Side-chain recognition between a nanobody and a HEPN domain protein

The target is a HEPN domain-containing protein from Bacillaceae, possibly a single domain of a longer chain. Its binding site is a mostly helical surface where aromatic side chains lie among charged ones.

Target sequence: MFDWHKYLNLAQELSEKDDEEFKRSAISRAYYSAYCNARNFLESKGLGLIPGKKNDHQAIWNAFSKLKGADLVSIATTGDRLKQKRKKADYDDRINNLDKITKRAITEAETINSIINENL

Starting nanobody sequence: QVQLQESGGGLVQAGGSLRLSCAASGSISSFDMVGWYRQAPGKLRELVAAILNTGSTGYADSVKGRFTISRDNAKNTVYLQMNSLKAEDTAVYYCNADKLTDDGPILYWGQGTQVTVSS

Structure prediction before any mutation:
């Protein structure tokens, strides 16, 4: 069973490289660390999505807004912001302030993973 | 199912060289990233070197200038050339590949190869 928290460690190491391609890779992997943890958390609570709806990332983040606890509810907003950074990293030809965006993405993924871990 | 097999580890004296190989049972051009990790006794596994599908490479600070990652798409193999080896490089070295999909990453791990650097 893979530990998606460890995938965030990879993202942190990639973010330290100077090459833009590695910073973009760091953002994408930070996103997927948080996304997979969040998806697994919802599934463990019986709130997972129907299998086969693979392009419904927004539904995963939106589901947190309906949970009890300010920390869990905050994941909905943080996850959406991180998803937008991942989209920029994957699809935009140019990204302004890539260093800052990369650091923010790592922090957002850390926050999401920490909140999930505290609520297991 | 893609499988990764490491080889090339062993015992070497400090200052020596080794070349690790990571052979894939499928096409390595299908991976977004291939990386070499290492884990010494009592320590966490750390990323040593990575090569992206674009050919771009990155290294841990502790190995820059001594280690070189490269790939041979025709042989479906990724290499780690390790020069000027130090006792601190003693570890089990693992090959890892990932492929990002919309549903998340698919990860493949090799079983590891031991590198021991004697002083």
């Amino acid at each position: 069973m893979f530990d998606w928290h460890k995938y965030l460690n990879l993202a942190q190491e990639l973010s330290e490289k100077d090459d833009e391609e590695f910073k973009r890779s760091a953002i994408s992997r930070a996103y997927y660390s948080a996304y997979c943890n969040a998806r697994n958390f919802l599934e463990s609570k019986g709130l997972g999505l129907i299998p086969g709806k693979k392009n419904d990332h927004q539904a995963i983040w939106n589901a947190f807004s309906k949970l009890k606890g300010a920390d869990l509810v905050s994941i909905a907003t943080t996850g959406d912001r991180l998803k937008q950074k991942r989209k920029k990293a994957d699809y935009d030809d140019r990204i302004n302030n890539l260093d800052k965006i990369t650091k923010r993405a790592i922090t957002e993924a850390e926050t999401i993973n920490s909140i999930i871990n505290e609520n297991l | 199912q893609v499988q990764l097999q490491e080889s090339g580890g062993g015992l070497v004296q400090a200052g020596g060289s080794l070349r690790l190989s990571c052979a894939a049972s499928g096409s390595i051009s299908s991976f977004d990233m291939v990386g070499w990790y290492r884990q010494a006794p009592g320590k966490l596994r750390e990323l040593v070197a990575a090569i992206l599908n674009t050919g771009s490479t990155g290294y841990a600070d502790s190995v820059k200038g001594r280690f070189t990652i490269s790939r041979d798409n025709a042989k479906n193999t990724v290499y780690l050339q390790m020069n000027s080896l130090k006792a601190e490089d003693t570890a089990v070295y693992y090959c890892n590949a990932d492929k990002l999909t919309d549903d998340g990453p698919i990860l493949y791990w090799g079983q590891g190869t031991q590198v021991t650097v004697s002083s």

Numbering runs sequentially along each chain and follows no antibody scheme. At the start, the binder's CDR2 loop meets target Lys17, Glu21 and Phe22, while CDR3 spans target Phe2, Trp4, Tyr7, Arg29, Tyr32, Arg39 and His57. Binder Met33 in CDR1 and Leu47 in the framework both rest against target Leu10.

None of these binders has been made or assayed; all structures and binding effects are predictions. Each mutant is built on and compared with the reference, the best design so far, and every substitution is in the binder.

Judged against the starting reference, Ser56Met + Gly104Phe confers greatly diminished predicted binding. In CDR2, Ser56 hydrogen-bonds to target Glu21, while Gly104 in CDR3 grazes target Tyr32 and Cys36. The mutant cannot be placed reliably, so its contacts are unknown. Methionine lacks the hydroxyl, and a phenyl ring may not fit where glycine sits; either could account for the loss.

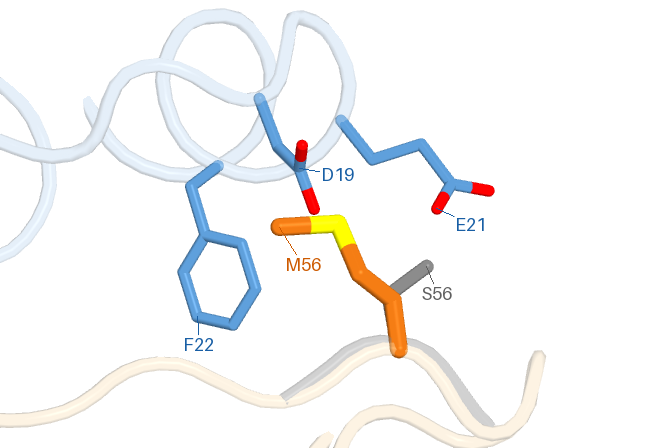
Ser56Met overlaid on the reference pose, with the old side chain gray, the new one orange, and target Asp19, Glu21 and Phe22 blue. Only one of the repeated predictions is pictured each time, with dashes for its possible hydrogen bonds; only those that persist from model to model count as bonds in the text.

Against the reference, Leu52Phe + Leu100Pro loses heavily on predicted affinity. Leu52 in CDR2 lies against target Glu21 and Phe22, and Leu100 in CDR3 against target Arg29. No dependable binding geometry emerges for the mutant. Phenylalanine may crowd the first site, and proline, which restricts the backbone, may distort the loop at the second.

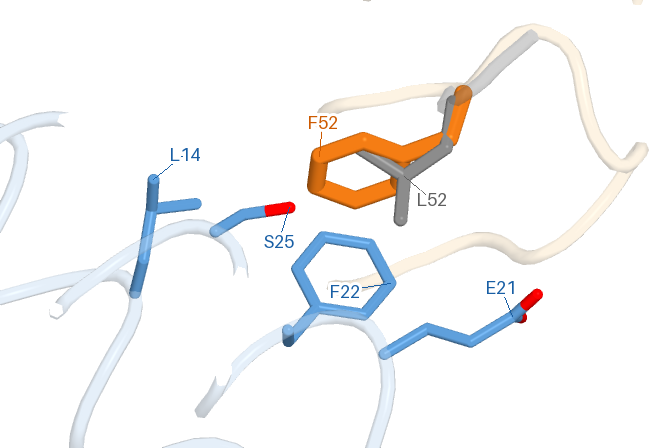
Leu52Phe overlaid on the reference pose, beside target Leu14, Glu21, Phe22 and Ser25.

With Ser56Pro + Asp103Thr, the binder's modelled hold on the target loosens. Pro56 rests against target Asp19 and Glu21 but lacks serine's hydrogen bond to Glu21. In CDR3, Thr103 keeps the backbone hydrogen bond to target Arg39 and adds contact with target Asn55. The new packing may be too little to repay the lost polar bond, although the two effects cannot be separated.

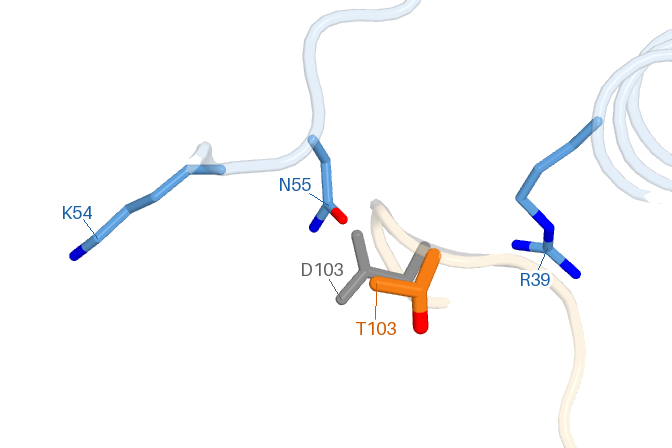
Asp103Thr beside target Arg39, Lys54 and Asn55.

For the binder carrying Asp32Trp + Asp103Trp, predicted association is strongly disfavored relative to the reference. Asp32 in CDR1 only brushes target Arg29, and Asp103 makes its backbone bond to target Arg39. The mutant's position is uncertain. Replacing two small acids near arginines with indole rings could cost both steric fit and electrostatic attraction.

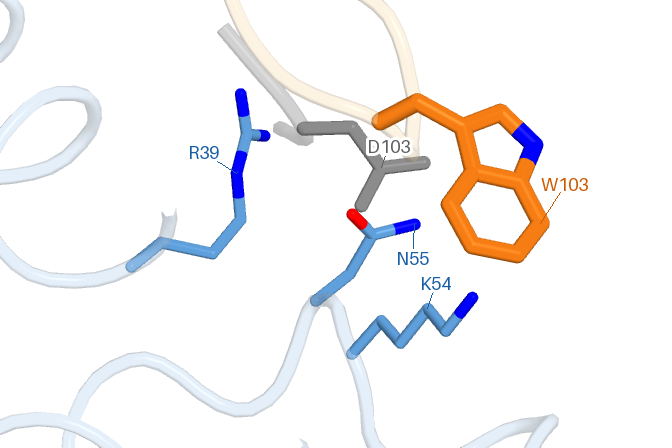
Asp103Trp beside target Arg39, Lys54 and Asn55.

Modelling suggests that with Asp98Val + Asp103Gly the binder loses much of its affinity. Asp98 in CDR3 forms a salt bridge with target Arg29 and a hydrogen bond with target Tyr7, neither of which a valine side chain can supply. Glycine may also slacken the backbone that meets target Arg39. Without a trustworthy model of this complex, both explanations remain inferences.

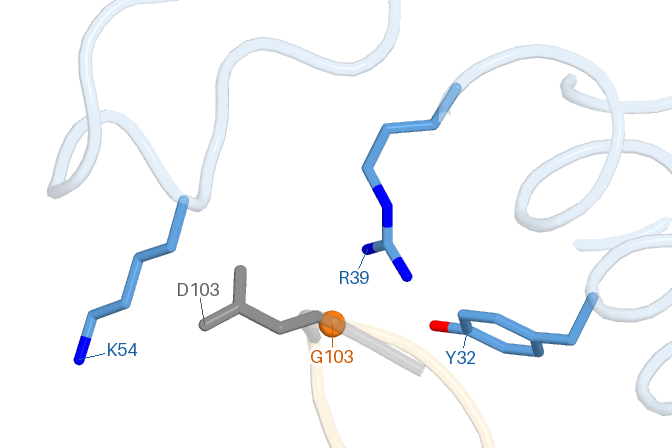
Asp103Gly overlaid on the reference pose, near target Tyr32, Arg39 and Lys54.

For Thr54Lys + Asp102Gly, the prediction is better binding, and this mutant becomes the reference. In CDR2, binder Lys54 still lies against target Glu21, with a backbone hydrogen bond replacing threonine's side-chain bond. Nearby, binder Ser56 gains a hydrogen bond to target Asp19, along with packing and a backbone bond to Glu21. In CDR3, Gly102 retains the backbone bond to target His57, which evidently needs no carboxylate. A more closely seated CDR2 is a plausible cause, but neither substitution can be credited alone.

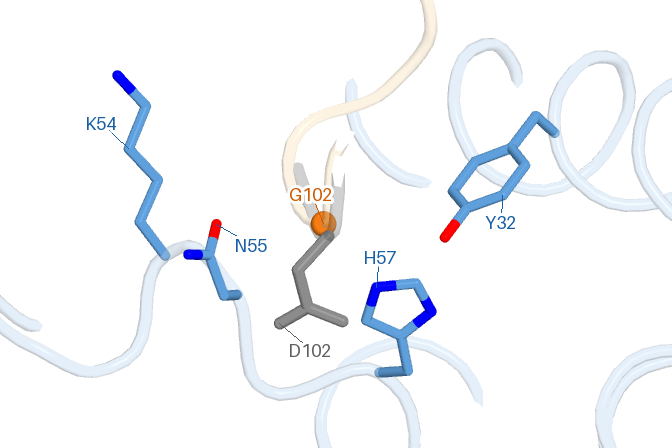
Asp102Gly beside target Tyr32, Lys54, Asn55 and His57.

Judged against this new reference, Leu52Ile + Asp103Thr confers much weaker predicted binding. Ile52 keeps leucine's contact with target Phe22 but not with Glu21. Binder Lys54 also lets go of Glu21, and Ser56 loses its bond to target Asp19, suggesting that branching close to the backbone unseats CDR2. Thr103 holds target Arg39 and touches the target's own Lys54, while binder Tyr37 and Leu107 gain packing against target Leu10 and Tyr7, respectively. These additions apparently do not compensate.

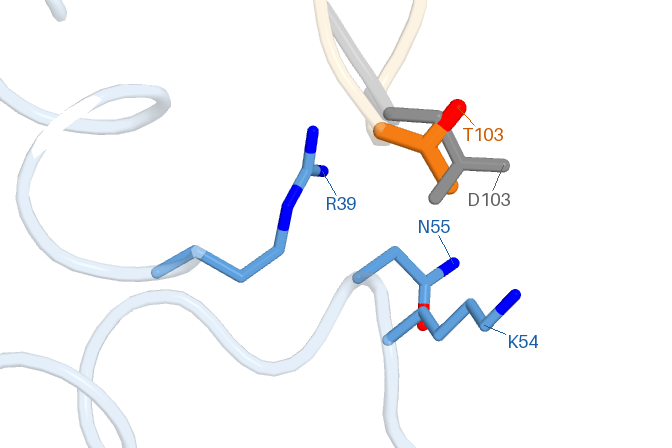
Asp103Thr with target Arg39, Lys54 and Asn55.

Against the reference, Phe31Leu + Asp103Asn roughly ties on predicted affinity and is not carried forward. Position 31 in CDR1 makes no lasting target contact as either residue. Asparagine, close to aspartate in shape, preserves the backbone bond to target Arg39, so a negative charge at binder position 103 appears dispensable.

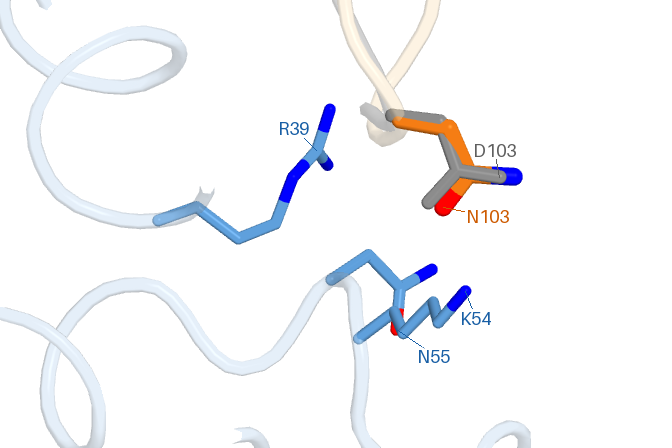
Asp103Asn beside target Arg39, Lys54 and Asn55.

With Asp32Gln + Gly58Val, the computed hold on the target loosens sharply. Both original residues make only glancing contact, Asp32 with target Arg29 and Gly58, in CDR2, with target Phe22. These contacts explain little, and the mutant has no well-defined placement. Valine may demand unavailable room, or the lost charge may matter at a distance.

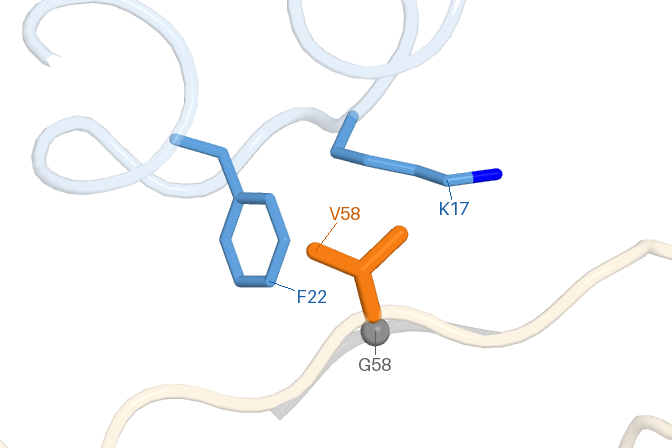
Gly58Val overlaid on the reference pose, near target Lys17 and Phe22.

For the binder carrying Asp103Glu + Leu107Asp, modelled association is strongly disfavored. Glu103 maintains the backbone bond to target Arg39. In CDR3, however, Leu107 sits against target Phe2, whereas Asp107 only skims Phe2 and Tyr7. Binder Ser56 also loses contact with target Phe22, though Leu100 gains contact with target Tyr32. A carboxylate is costly to strip of water and probably suits the aromatic patch poorly, but Glu103 may contribute too.

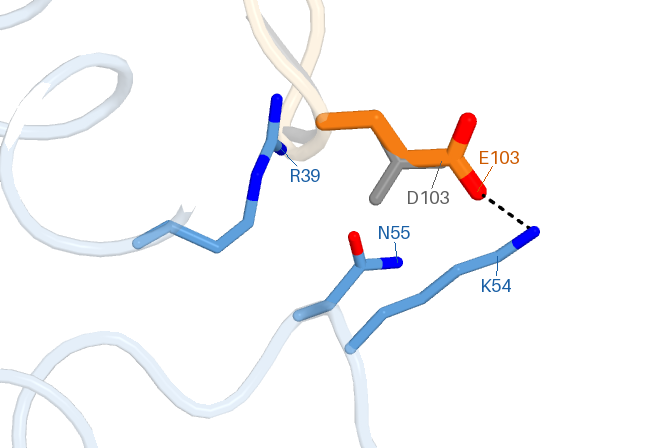
Asp103Glu beside target Arg39, Lys54 and Asn55.

Modelling suggests that with Phe31Leu + Leu107His the binder gains affinity, and both substitutions enter the reference. Position 31 still has no steady partner. His107 takes over leucine's contact with target Phe2, while binder Asp98 gains packing against target Tyr7 and Leu100 against target Tyr32. The flat imidazole may suit its aromatic neighbor and help CDR3 settle. The earlier tie involving Phe31Leu is consistent with this reading, without isolating histidine's effect.

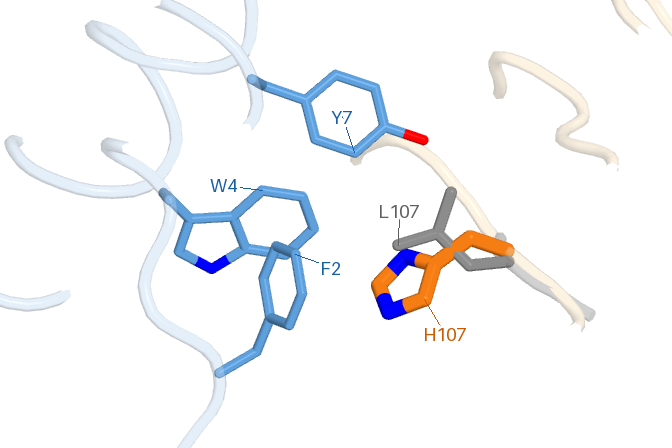
Leu107His beside target Phe2, Trp4 and Tyr7.

For Gly58Ala + Asp98Glu, the prediction is far worse binding. Gly58 lies just within reach of target Phe22, and Asp98 engages target Tyr7 and Arg29. Each substitution adds only one carbon, yet no convincing complex results. Glutamate may carry the charge beyond its best position, or even a methyl group may be too much at position 58.

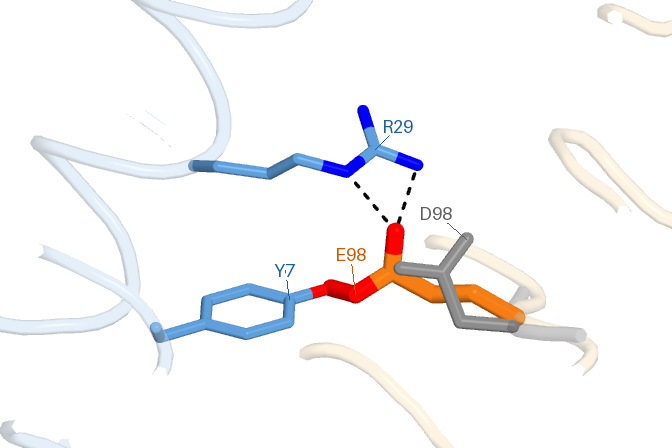
Asp98Glu beside target Tyr7 and Arg29.

Judged against the reference, Lys54Thr + His107Asn confers greatly reduced predicted binding. Threonine restores its side-chain bond to target Glu21 in place of the backbone bond. Binder Ser56, however, loses its bond to target Asp19, its backbone bond to Glu21 and its contact with Phe22, supporting the idea that lysine helps seat CDR2. Asn107 exchanges histidine's contact with target Phe2 for packing and a hydrogen bond to Tyr7. The penalty could arise in either loop.

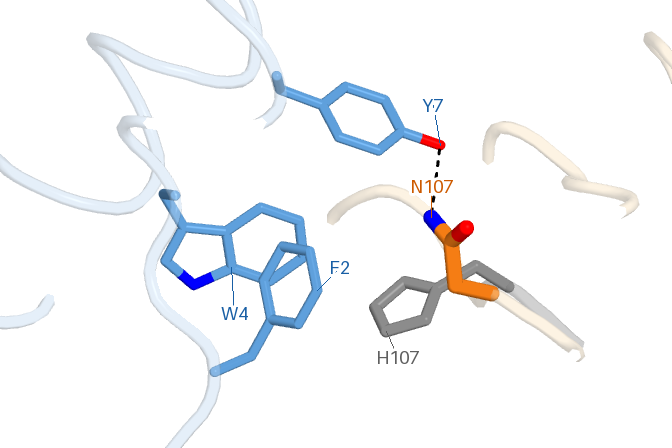
His107Asn beside target Phe2, Trp4 and Tyr7.

Against the reference, Tyr59Thr + Thr101Ser is about level on predicted affinity, and the reference stands. Position 59 in CDR2 keeps its backbone hydrogen bond to target Lys17, as position 101 in CDR3 does to target Tyr32. Main-chain interactions can survive a change of side chain, which probably explains the tolerance.

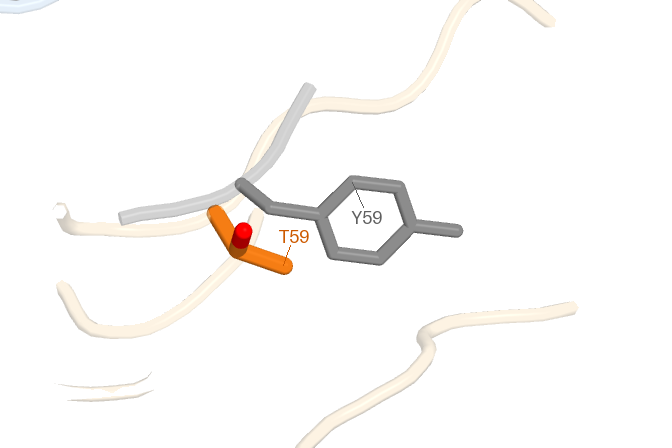
Tyr59Thr, with no target residue near enough to be drawn.

With Leu52Ile + Leu100Tyr, the predicted hold loosens greatly. Leu52 normally fits against target Glu21 and Phe22, and Leu100 against target Arg29 and Tyr32; the mutant's contacts cannot be assigned with confidence. Tyrosine may be too large, but Leu52Ile has already appeared in a much weaker mutant and might account for the loss by itself.

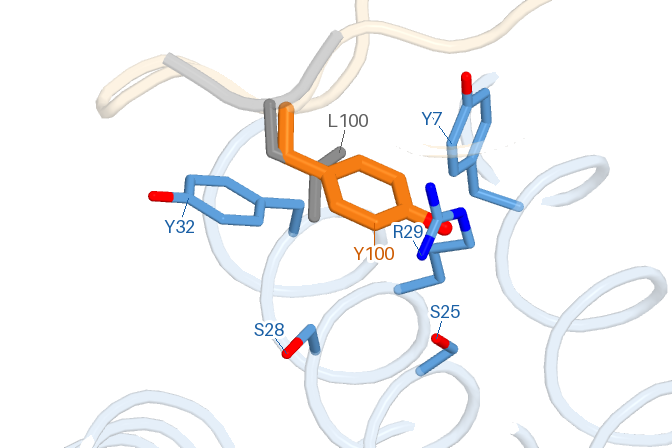
Leu100Tyr overlaid on the reference pose, near target Tyr7, Ser25, Ser28, Arg29 and Tyr32.

For the binder carrying Gly102Met + Asp103Ala, predicted association is favored over the reference, which this mutant replaces. Both backbone bonds persist, from position 102 to target His57 and from 103 to target Arg39. Met102 additionally lies against target Asn55 and His57, its flexible side chain covering surface that glycine cannot reach. That packing is a plausible source of the gain, although trimming Asp103 to alanine may also help.

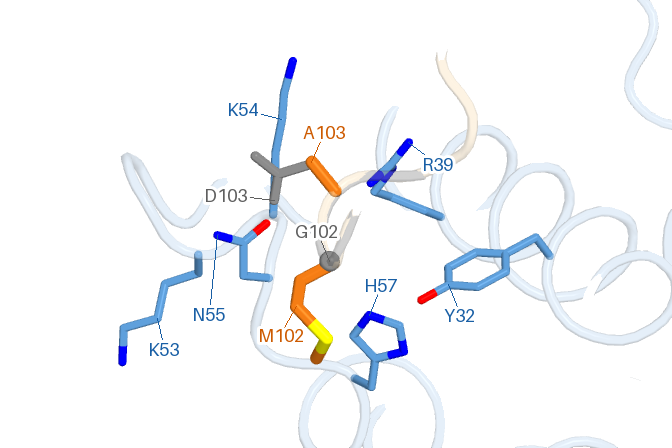
Gly102Met + Asp103Ala among target Tyr32, Arg39, Lys53, Lys54, Asn55 and His57.

Modelling suggests that with Pro105Lys + His107Asn the binder suffers a large loss of affinity. Pro105 in CDR3 nestles among target Trp4, Tyr7 and Tyr32, and His107 meets target Phe2. The mutant finds no reliable orientation. Lysine replaces a compact, rigid ring with a flexible charged chain that probably fits the aromatic cluster poorly, while asparagine may again give up Phe2.

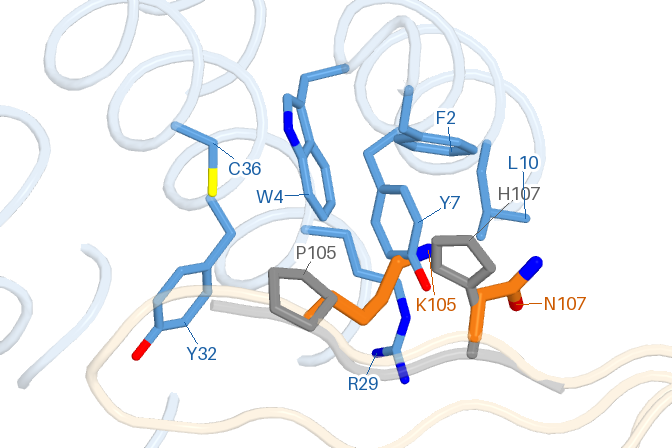
Pro105Lys + His107Asn overlaid on the reference pose, with target residues including Phe2, Trp4, Tyr7 and Tyr32.

The best design overall carries Phe31Leu + Thr54Lys + Asp102Met + Asp103Ala + Leu107His relative to the start. It is predicted to bind far better than the starting nanobody, and its interface is modelled with confidence.

Final sequence: QVQLQESGGGLVQAGGSLRLSCAASGSISSLDMVGWYRQAPGKLRELVAAILNKGSTGYADSVKGRFTISRDNAKNTVYLQMNSLKAEDTAVYYCNADKLTMAGPIHYWGQGTQVTVSS

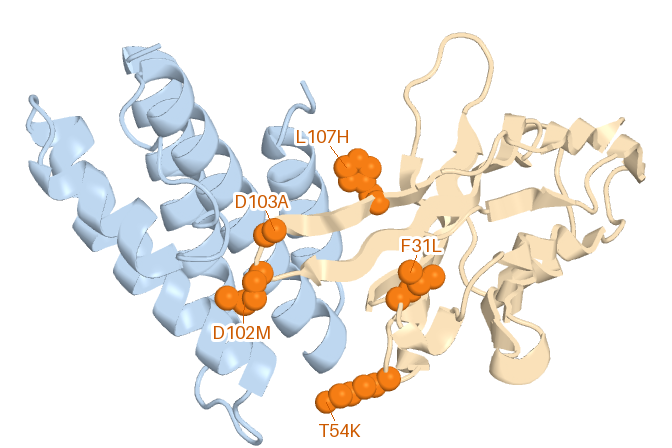
The whole final complex, with the target pale blue, the binder pale orange and the side chains that differ from the start as orange spheres.

The predictions favor a binder whose CDR3 fits closely to the target's aromatic residues, although paired substitutions leave each individual preference an inference. Binder Asp98 offers a short carboxylate to target Arg29 and Tyr7, Leu100 an aliphatic surface to Arg29 and Tyr32, Pro105 a compact ring to Trp4, Tyr7 and Tyr32, and His107 a flat ring to Phe2. Binder Met102 extends the packing to target Asn55 and His57. In CDR2, the favored combination is leucine at 52, lysine at 54 and a small hydroxyl at 56, gathered around target Asp19, Glu21 and Phe22. Binder Met33 and Ala50 also supply packing but are never varied.

Binder positions 59, 101 and 103 make backbone hydrogen bonds and appear more permissive, with alanine at 103 in the best design. The predictions argue against enlarging binder Gly58 or Gly104, reshaping Leu52 or Leu100, replacing Asp32 or Ser56, lengthening or neutralizing Asp98, and directing charged side chains from 105 or 107 at the target's aromatic rings.